A nanobody against 6-carboxy-5,6,7,8-tetrahydropterin synthase

The surface of 6-carboxy-5,6,7,8-tetrahydropterin synthase at issue here is made of short helical stretches and the loops between them, with aromatic, aliphatic and charged side chains close together. The binder is a nanobody, a single antibody domain with three variable loops, CDR1 to CDR3. All structures and binding outcomes described here are computed, not measured.

Target sequence: MFRITKEFHFSASHQLTHLPPDHQCARLHGHNYVVVVELAAKELNSDGFVRDYHELKPLKDYIDGTFDHRHLNDVLDGYSTAENMAKHFYDWCHARWPEVAAVKVSETPKTWAEYRP

Starting nanobody: EVQLVESGGGLVQPGGSLRLSCVGSGRTVDNYRMGWYRQAPGQEPEFLARIGFFGITDYADSVKGRFTISRDLAKSTVYLQMDYLKPEDTAVYYCNARSKALGEEAWGQGTQVTVSS

Computed backbone of the complex, before any changes:
Amino acid sequence: MFRITKEFHFSASHQLTHLPPDHQCARLHGHNYVVVVELAAKELNSDGFVRDYHELKPLKDYIDGTFDHRHLNDVLDGYSTAENMAKHFYDWCHARWPEVAAVKVSETPKTWAEYRP
Amino acid sequence: EVQLVESGGGLVQPGGSLRLSCVGSGRTVDNYRMGWYRQAPGQEPEFLARIGFFGITDYADSVKGRFTISRDLAKSTVYLQMDYLKPEDTAVYYCNARSKALGEEAWGQGTQVTVSS
């Protein structure tokens, strides 16, 4: 099984308004998000790739157009937890590239949430 | 602009099942809150189900346990699986898309479901 990964970044603010008001995440705050997409295949294509990394540009365009420099509460329906974000990006990517095996999302340098079906 | 096309309606006997489909233009299904409503003659429209941006579902009490909303992002399609159909489920069923970011809402033209012996 061959595996490749690519990182994507964006900055955004949000509030998790379903939490108690004194919870830190219920206040307006922001993160520098890291999104890591993992692709896997048993066999390589004719060029020797799982998938050419340049083919992932649509995800960069999606992130730049929809998430980057945004207040997520204004543009997304639902709670923008790292877990929900990881599953969302997985579903979005897998619909376009069947080799997508997992997505993980980081809100801080030392914490990750991963969705792997 | 958002365009929605419903299909899958028809005549079914009580206790039967149908699956409705709603095909959305462009990236509507993965960028909008999608939902199903119905309207019988002389009645007000009734909310049935919705699936949010992060894939979280919500149902009207009248259809919980019988109806299931789902989506296929690769096909830009939202489904309503309807089981254990009753004569009172007879109505025109509408697909709805709503964008929080754009303040936009779109409706399909509807598909007739008739539950009768």

Residues are numbered sequentially along each chain, not by an antibody scheme. Each design makes one mutation in the parent sequence, the best nanobody up to that point, and is compared with it. The starting nanobody cannot be placed on the target with confidence.

1. Phe54→Ser trades an aromatic ring in CDR2, with no reliable contacts to assign, for a small polar side chain. The sequence containing it is predicted to bind the target more loosely and is dropped. Its placement is also uncertain, so contacts cannot explain the loss.

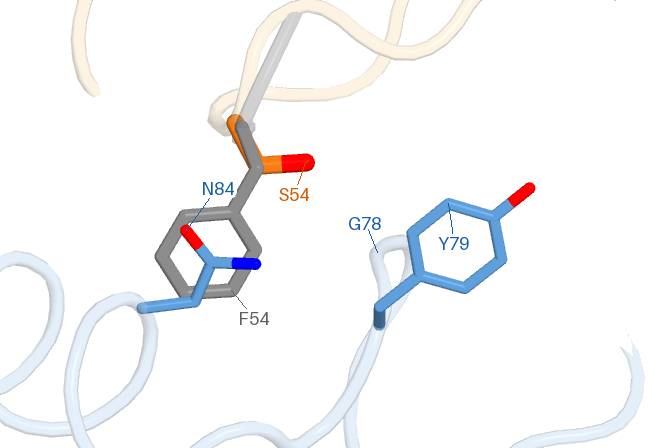
Phe54→Ser near the target's Gly78, Tyr79 and Asn84, with the old binder laid onto the new pose; in close-ups the old side chain is gray, the new one orange and target residues blue. The close-ups each come from a single predicted structure, whose polar contacts are dashed; some don't hold up in repeat predictions, and the text doesn't count them.

2. Phe53→Tyr adds a hydroxyl to the neighboring CDR2 ring, whose partners are likewise unknown. Our model estimates that this diminishes binding, and Phe53 stays. No dependable pose emerges to show why.

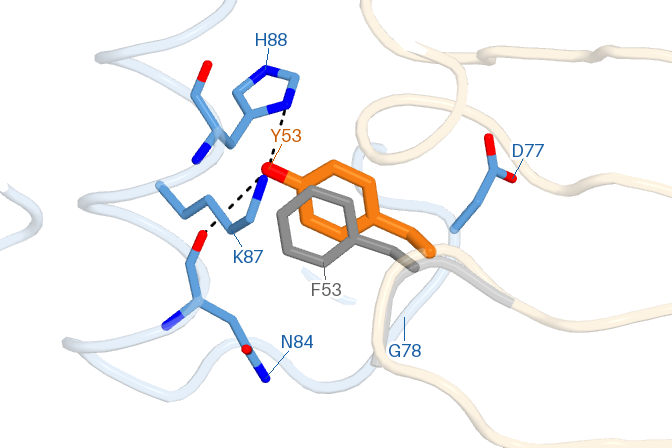
Phe53→Tyr near the target's Asp77, Asn84 and His88, with the old binder laid onto the new pose.

3. Phe54→Leu keeps this unplaced side chain hydrophobic but removes its ring. Against the target, it makes for a worse predicted binder and is not kept. The pose remains unresolved, though hydrophobicity alone seems not to replace phenylalanine here.

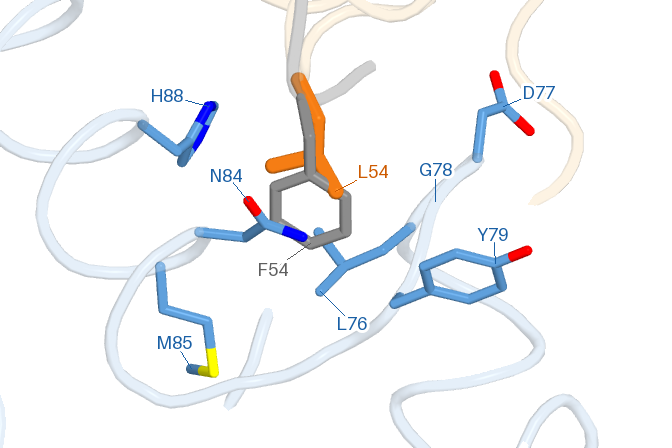
Phe54→Leu with the target's Leu76, Asn84, Met85 and His88.

4. Phe53→Val puts a short, β-branched side chain in place of the ring, which still has no defined contacts. The binder with it is expected to underperform the parent sequence and is set aside. It too finds no settled position on the target.

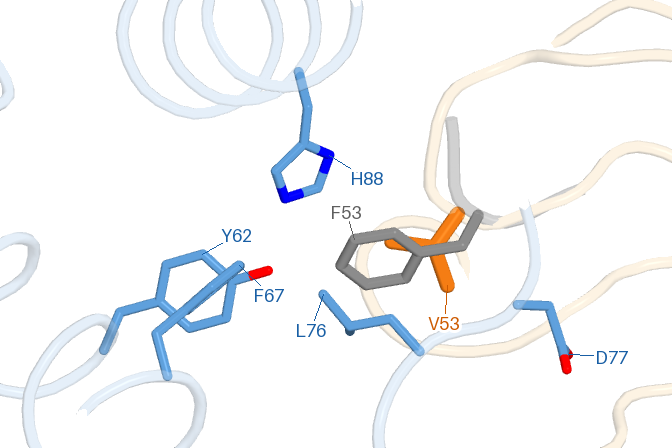
Phe53→Val with the target's Tyr62, Phe67, Leu76 and His88.

5. Ala101→Thr adds bulk and a hydroxyl in CDR3, where the alanine has no established partners. This sequence is predicted to bind more loosely, so Ala101 remains. Without a credible pose, the cause is unclear.

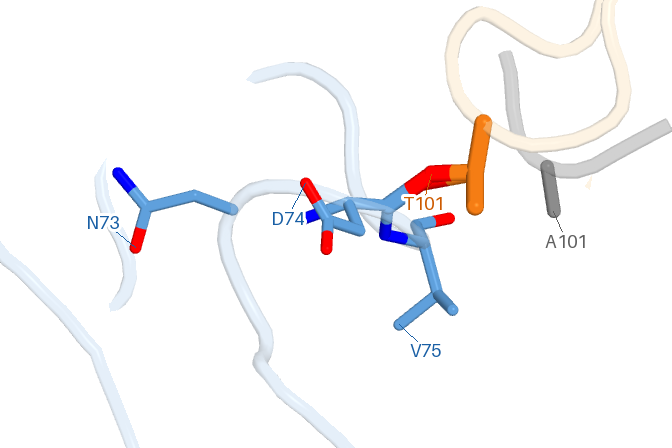
Ala101→Thr with the target's Asn73, Asp74 and Val75.

6. Phe53→Leu replaces the unplaced CDR2 ring with a flexible aliphatic side chain. Our model estimates that it boosts binding greatly, and this design becomes the parent sequence. The nanobody now has a well-defined pose, in which Leu53 rests against the target's Val75 and Leu76 and makes backbone hydrogen bonds with Asp77 and His88. Leucine probably fits a hydrophobic space that suits the rigid rings of phenylalanine and tyrosine poorly and that valine is too short to fill.

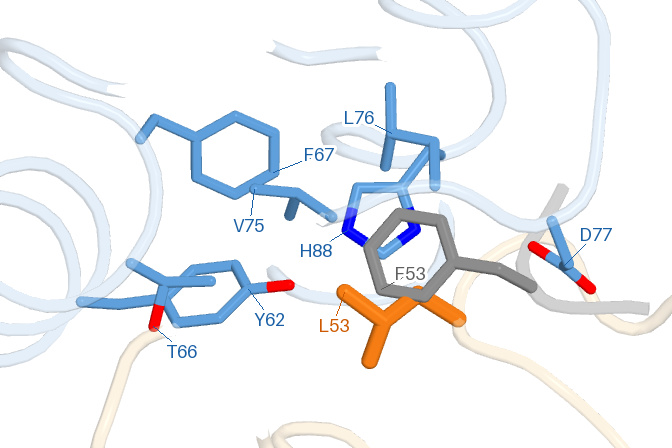
Phe53→Leu with the target's Val75, Leu76, Asp77 and His88.

7. Phe54→Thr removes a ring that now lies against the target's Leu76, Gly78, Asn84, Met85 and His88, at a position that also makes a backbone hydrogen bond with Asp77. The mutation makes for a far worse predicted binder and is discarded. The defined pose is lost, probably because a small polar side chain cannot cover so broad a patch.

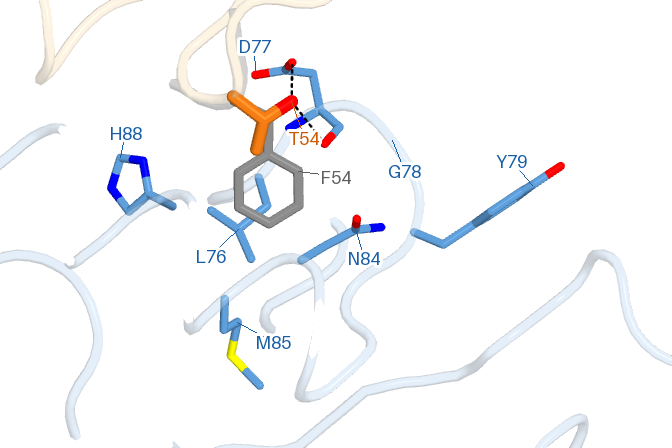
Phe54→Thr with the target's Leu76, Gly78, Asn84, Met85 and His88.

8. Asn31→Ser shortens a CDR1 residue that touches the target's Tyr62 and hydrogen-bonds to Trp92. The binder with it is predicted to outbind the parent sequence and takes its place. Ser31 contacts and hydrogen-bonds to the target's Thr66, while the binder's Asp30 takes over the contacts with Tyr62 and Trp92. The binder's Ala101 loses its packing against the target's Arg70. The smaller side chain may let CDR1 settle more comfortably against the helices.

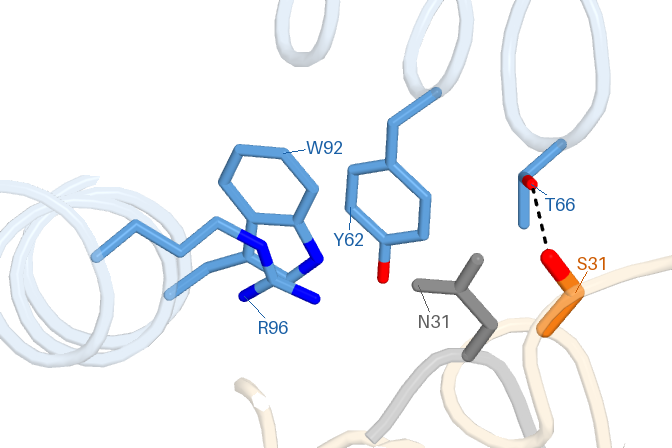
Asn31→Ser with the target's Tyr62, Thr66 and Trp92.

9. Arg27→Lys keeps the positive charge of a CDR1 residue that only grazes the target's Gly65. The sequence containing it is predicted to bind about as tightly, and the parent sequence stands. Lys27 has no persistent target contact, while the binder's Phe54 picks up contact with the target's Met85. Position 27 appears to contribute little in this pose.

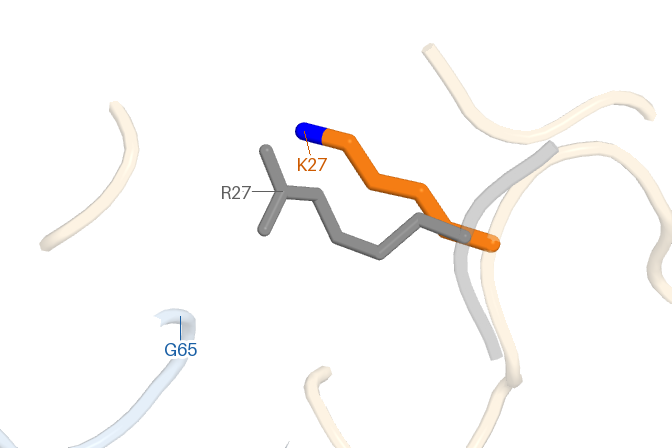
Arg27→Lys with the target's Gly65.

10. Asp30→Gly removes a CDR1 side chain that forms a salt bridge with the target's Arg96, at a position that touches and hydrogen-bonds to both Tyr62 and Trp92. Our model estimates that this boosts binding, and the mutation is carried forward. Gly30 merely brushes the target's Tyr62, His88 and Trp92, but the binder's Arg27 gains hydrogen bonds with Ala95 and Arg96, despite lying near the latter's like charge. The binder's Ser31 lets go of the target's Thr66, and framework Leu73 loses a backbone hydrogen bond with Arg96. The lost contacts make the gain hard to explain; glycine's flexibility may let the loop reseat, and burying a carboxylate beside aromatic rings may have been costly.

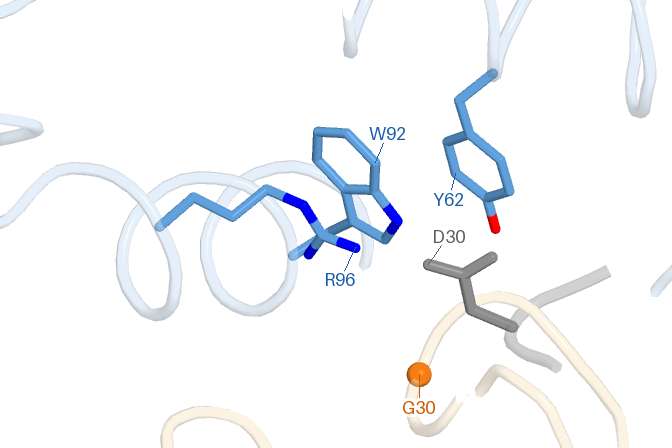
Asp30→Gly with the target's Tyr62, Trp92 and Arg96.

11. Leu102→Arg puts a long, charged side chain where CDR3 leans on the target's Gly65. It makes for an essentially unchanged binder in the prediction, and Leu102 is retained. Arg102 also lies against Gly65, perhaps using its aliphatic stem as leucine does. The salt bridge between the binder's Lys100 and the target's Asp74 disappears with no evident net cost.

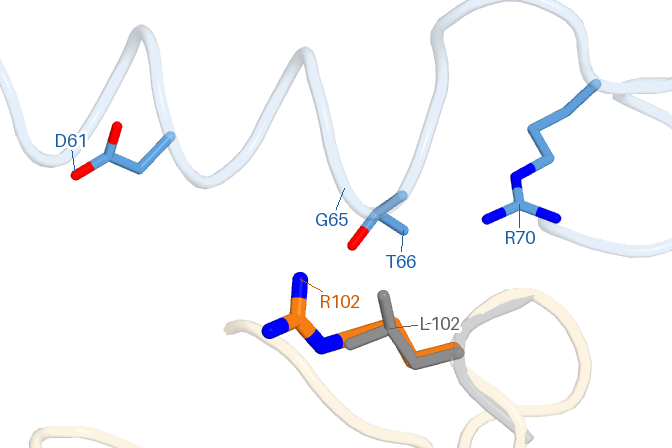
Leu102→Arg with the target's Asp61, Gly65, Thr66 and Arg70.

12. Leu53→His introduces a polar ring where leucine contacts the target's Leu76 and makes backbone hydrogen bonds with Asp77 and His88. The binder with it is predicted to underperform the parent sequence, which keeps Leu53. His53 holds on to Leu76 and His88, but the backbone hydrogen bonds to Asp77 vanish along binder positions 52 to 55. The binder's Phe54 gains contacts with the target's Tyr79 and Ser80, and Ala101 with Val75. A ring at position 53 again seems a poorer fit, here apparently shifting CDR2 off Asp77.

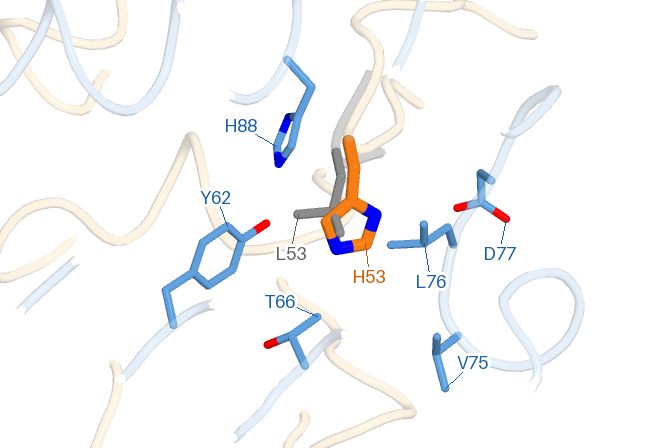
Leu53→His with the target's Leu76, Asp77 and His88.

13. Ala101→Asn enlarges a CDR3 residue that sits against the target's Thr66 and Arg70 and makes a backbone hydrogen bond with Arg70. This sequence is predicted to bind much more loosely and is dropped. Asn101 keeps the Arg70 contacts and hydrogen-bonds to the backbone of Thr66, and the binder's Arg27 gains contact with the target's Trp92. However, all three loops lose a polar link: Arg27 to the target's Ala95, Gly55 to Asp77, and Lys100 to Asp74. Together with the threonine result, this suggests that a larger polar side chain here unsettles the whole fit.

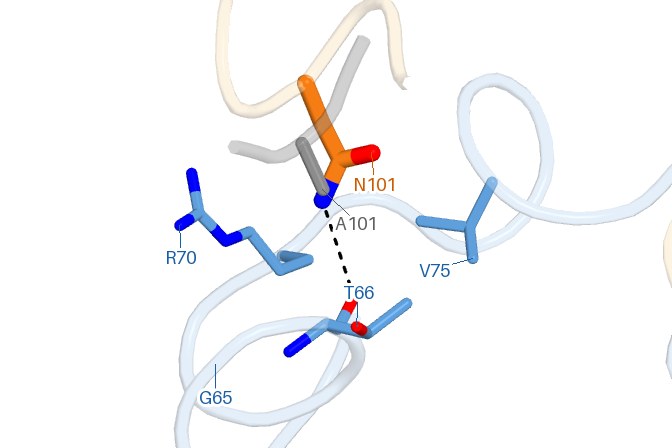
Ala101→Asn with the target's Thr66, Arg70 and Val75.

14. Ser31→Arg places a long cation at a CDR1 position that by now touches the target's Tyr62 and hydrogen-bonds to Trp92. Our model estimates that it sharply diminishes binding, so Ser31 stays. Arg31 lies against the target's Gly65 and Thr66 instead. The binder's Arg27 loses its hydrogen bonds with Ala95 and Arg96, and framework Leu73 slips off the target's Asp91. New contacts from binder positions 30, 73 and 74 do not make up for this. Arginine is probably too large for the site, consistent with serine being favored over asparagine.

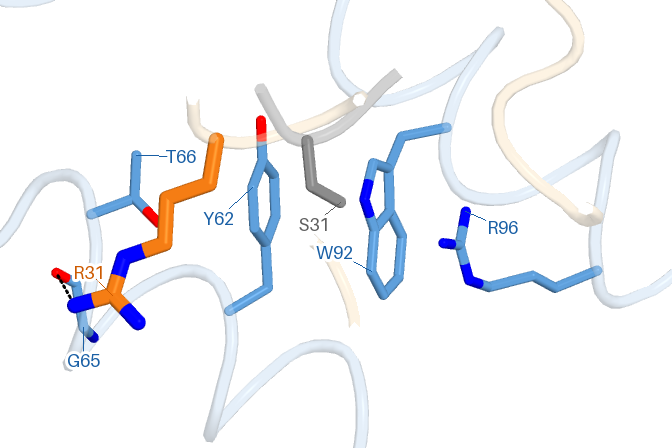
Ser31→Arg with the target's Tyr62, Gly65, Thr66 and Trp92.

15. Arg27→Gln removes the charge from a CDR1 residue that hydrogen-bonds to the backbone of the target's Ala95 and lies against the like-charged Arg96, with a backbone hydrogen bond to it. The mutation makes for a binder of about the same predicted strength and is not adopted. Gln27 keeps the Arg96 contacts and touches Trp92, but lacks the bond to Ala95. Relief of charge repulsion may offset that loss.

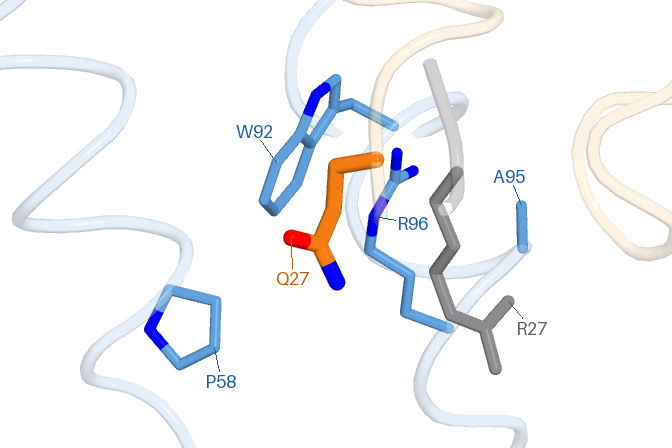
Arg27→Gln with the target's Trp92, Ala95 and Arg96.

16. Phe54→Pro replaces the CDR2 ring that spans the target's Leu76, Asp77, Gly78, Asn84, Met85 and His88, at a position with a backbone hydrogen bond to Asp77. The binder with it is predicted to fall far short of the parent sequence and is discarded. It can no longer be placed reliably. Proline lacks both the broad aromatic face and a backbone NH, and may also distort the loop.

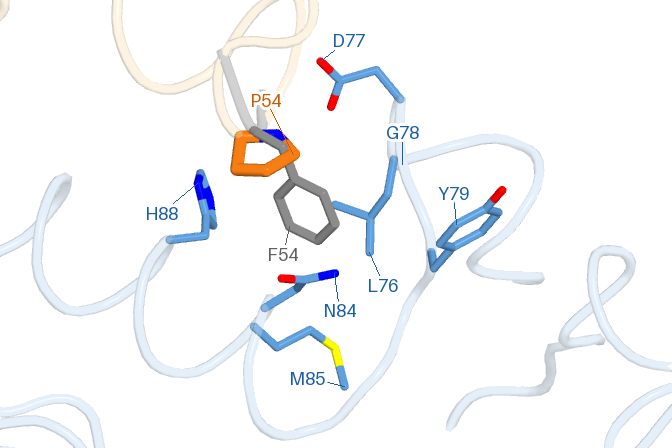
Phe54→Pro with the target's Leu76, Asp77, Met85 and His88, the variant laid onto the earlier design's pose.

The best design overall is design 10, which carries Phe53→Leu, Asn31→Ser and Asp30→Gly. It has a confidently modelled interface and is predicted to bind far better than the starting nanobody.

Final nanobody: EVQLVESGGGLVQPGGSLRLSCVGSGRTVGSYRMGWYRQAPGQEPEFLARIGLFGITDYADSVKGRFTISRDLAKSTVYLQMDYLKPEDTAVYYCNARSKALGEEAWGQGTQVTVSS

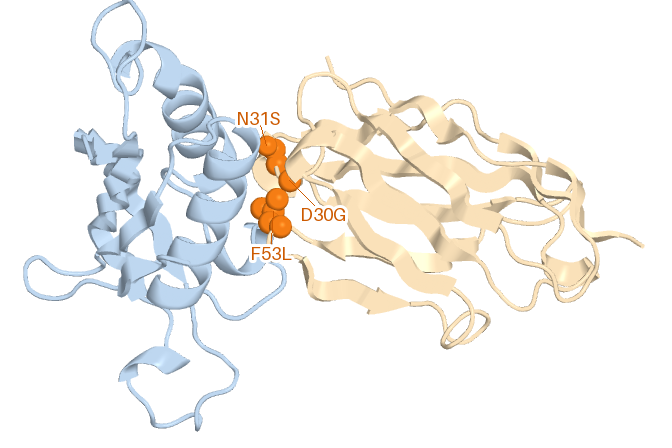
The whole final complex, with the target pale blue, the binder pale orange and the side chains that differ from the start as orange spheres.

The predictions favor a binder anchored through CDR2. Leucine at position 53 contacts the target's Leu76, phenylalanine at 54 covers the patch from Leu76 to His88, and binder residues 52 to 56 make backbone hydrogen bonds with Asp77. Rings and valine fare worse than leucine at 53, and every replacement tried at 54 lowers predicted binding.

On either side of this anchor, the predictions favor small residues: glycine at 30 and serine at 31 beside the target's Tyr62 and Trp92, and alanine at 101 against Thr66 and Arg70. They argue against arginine at 31 and larger polar side chains at 101. Positions 27 and 102 are more forgiving, tolerating lysine or glutamine at the first and arginine at the second. The salt bridges to the target's Arg96 and Asp74 can each be lost without a net predicted penalty, so this surface appears to reward close fit and backbone hydrogen bonding more than charge pairing.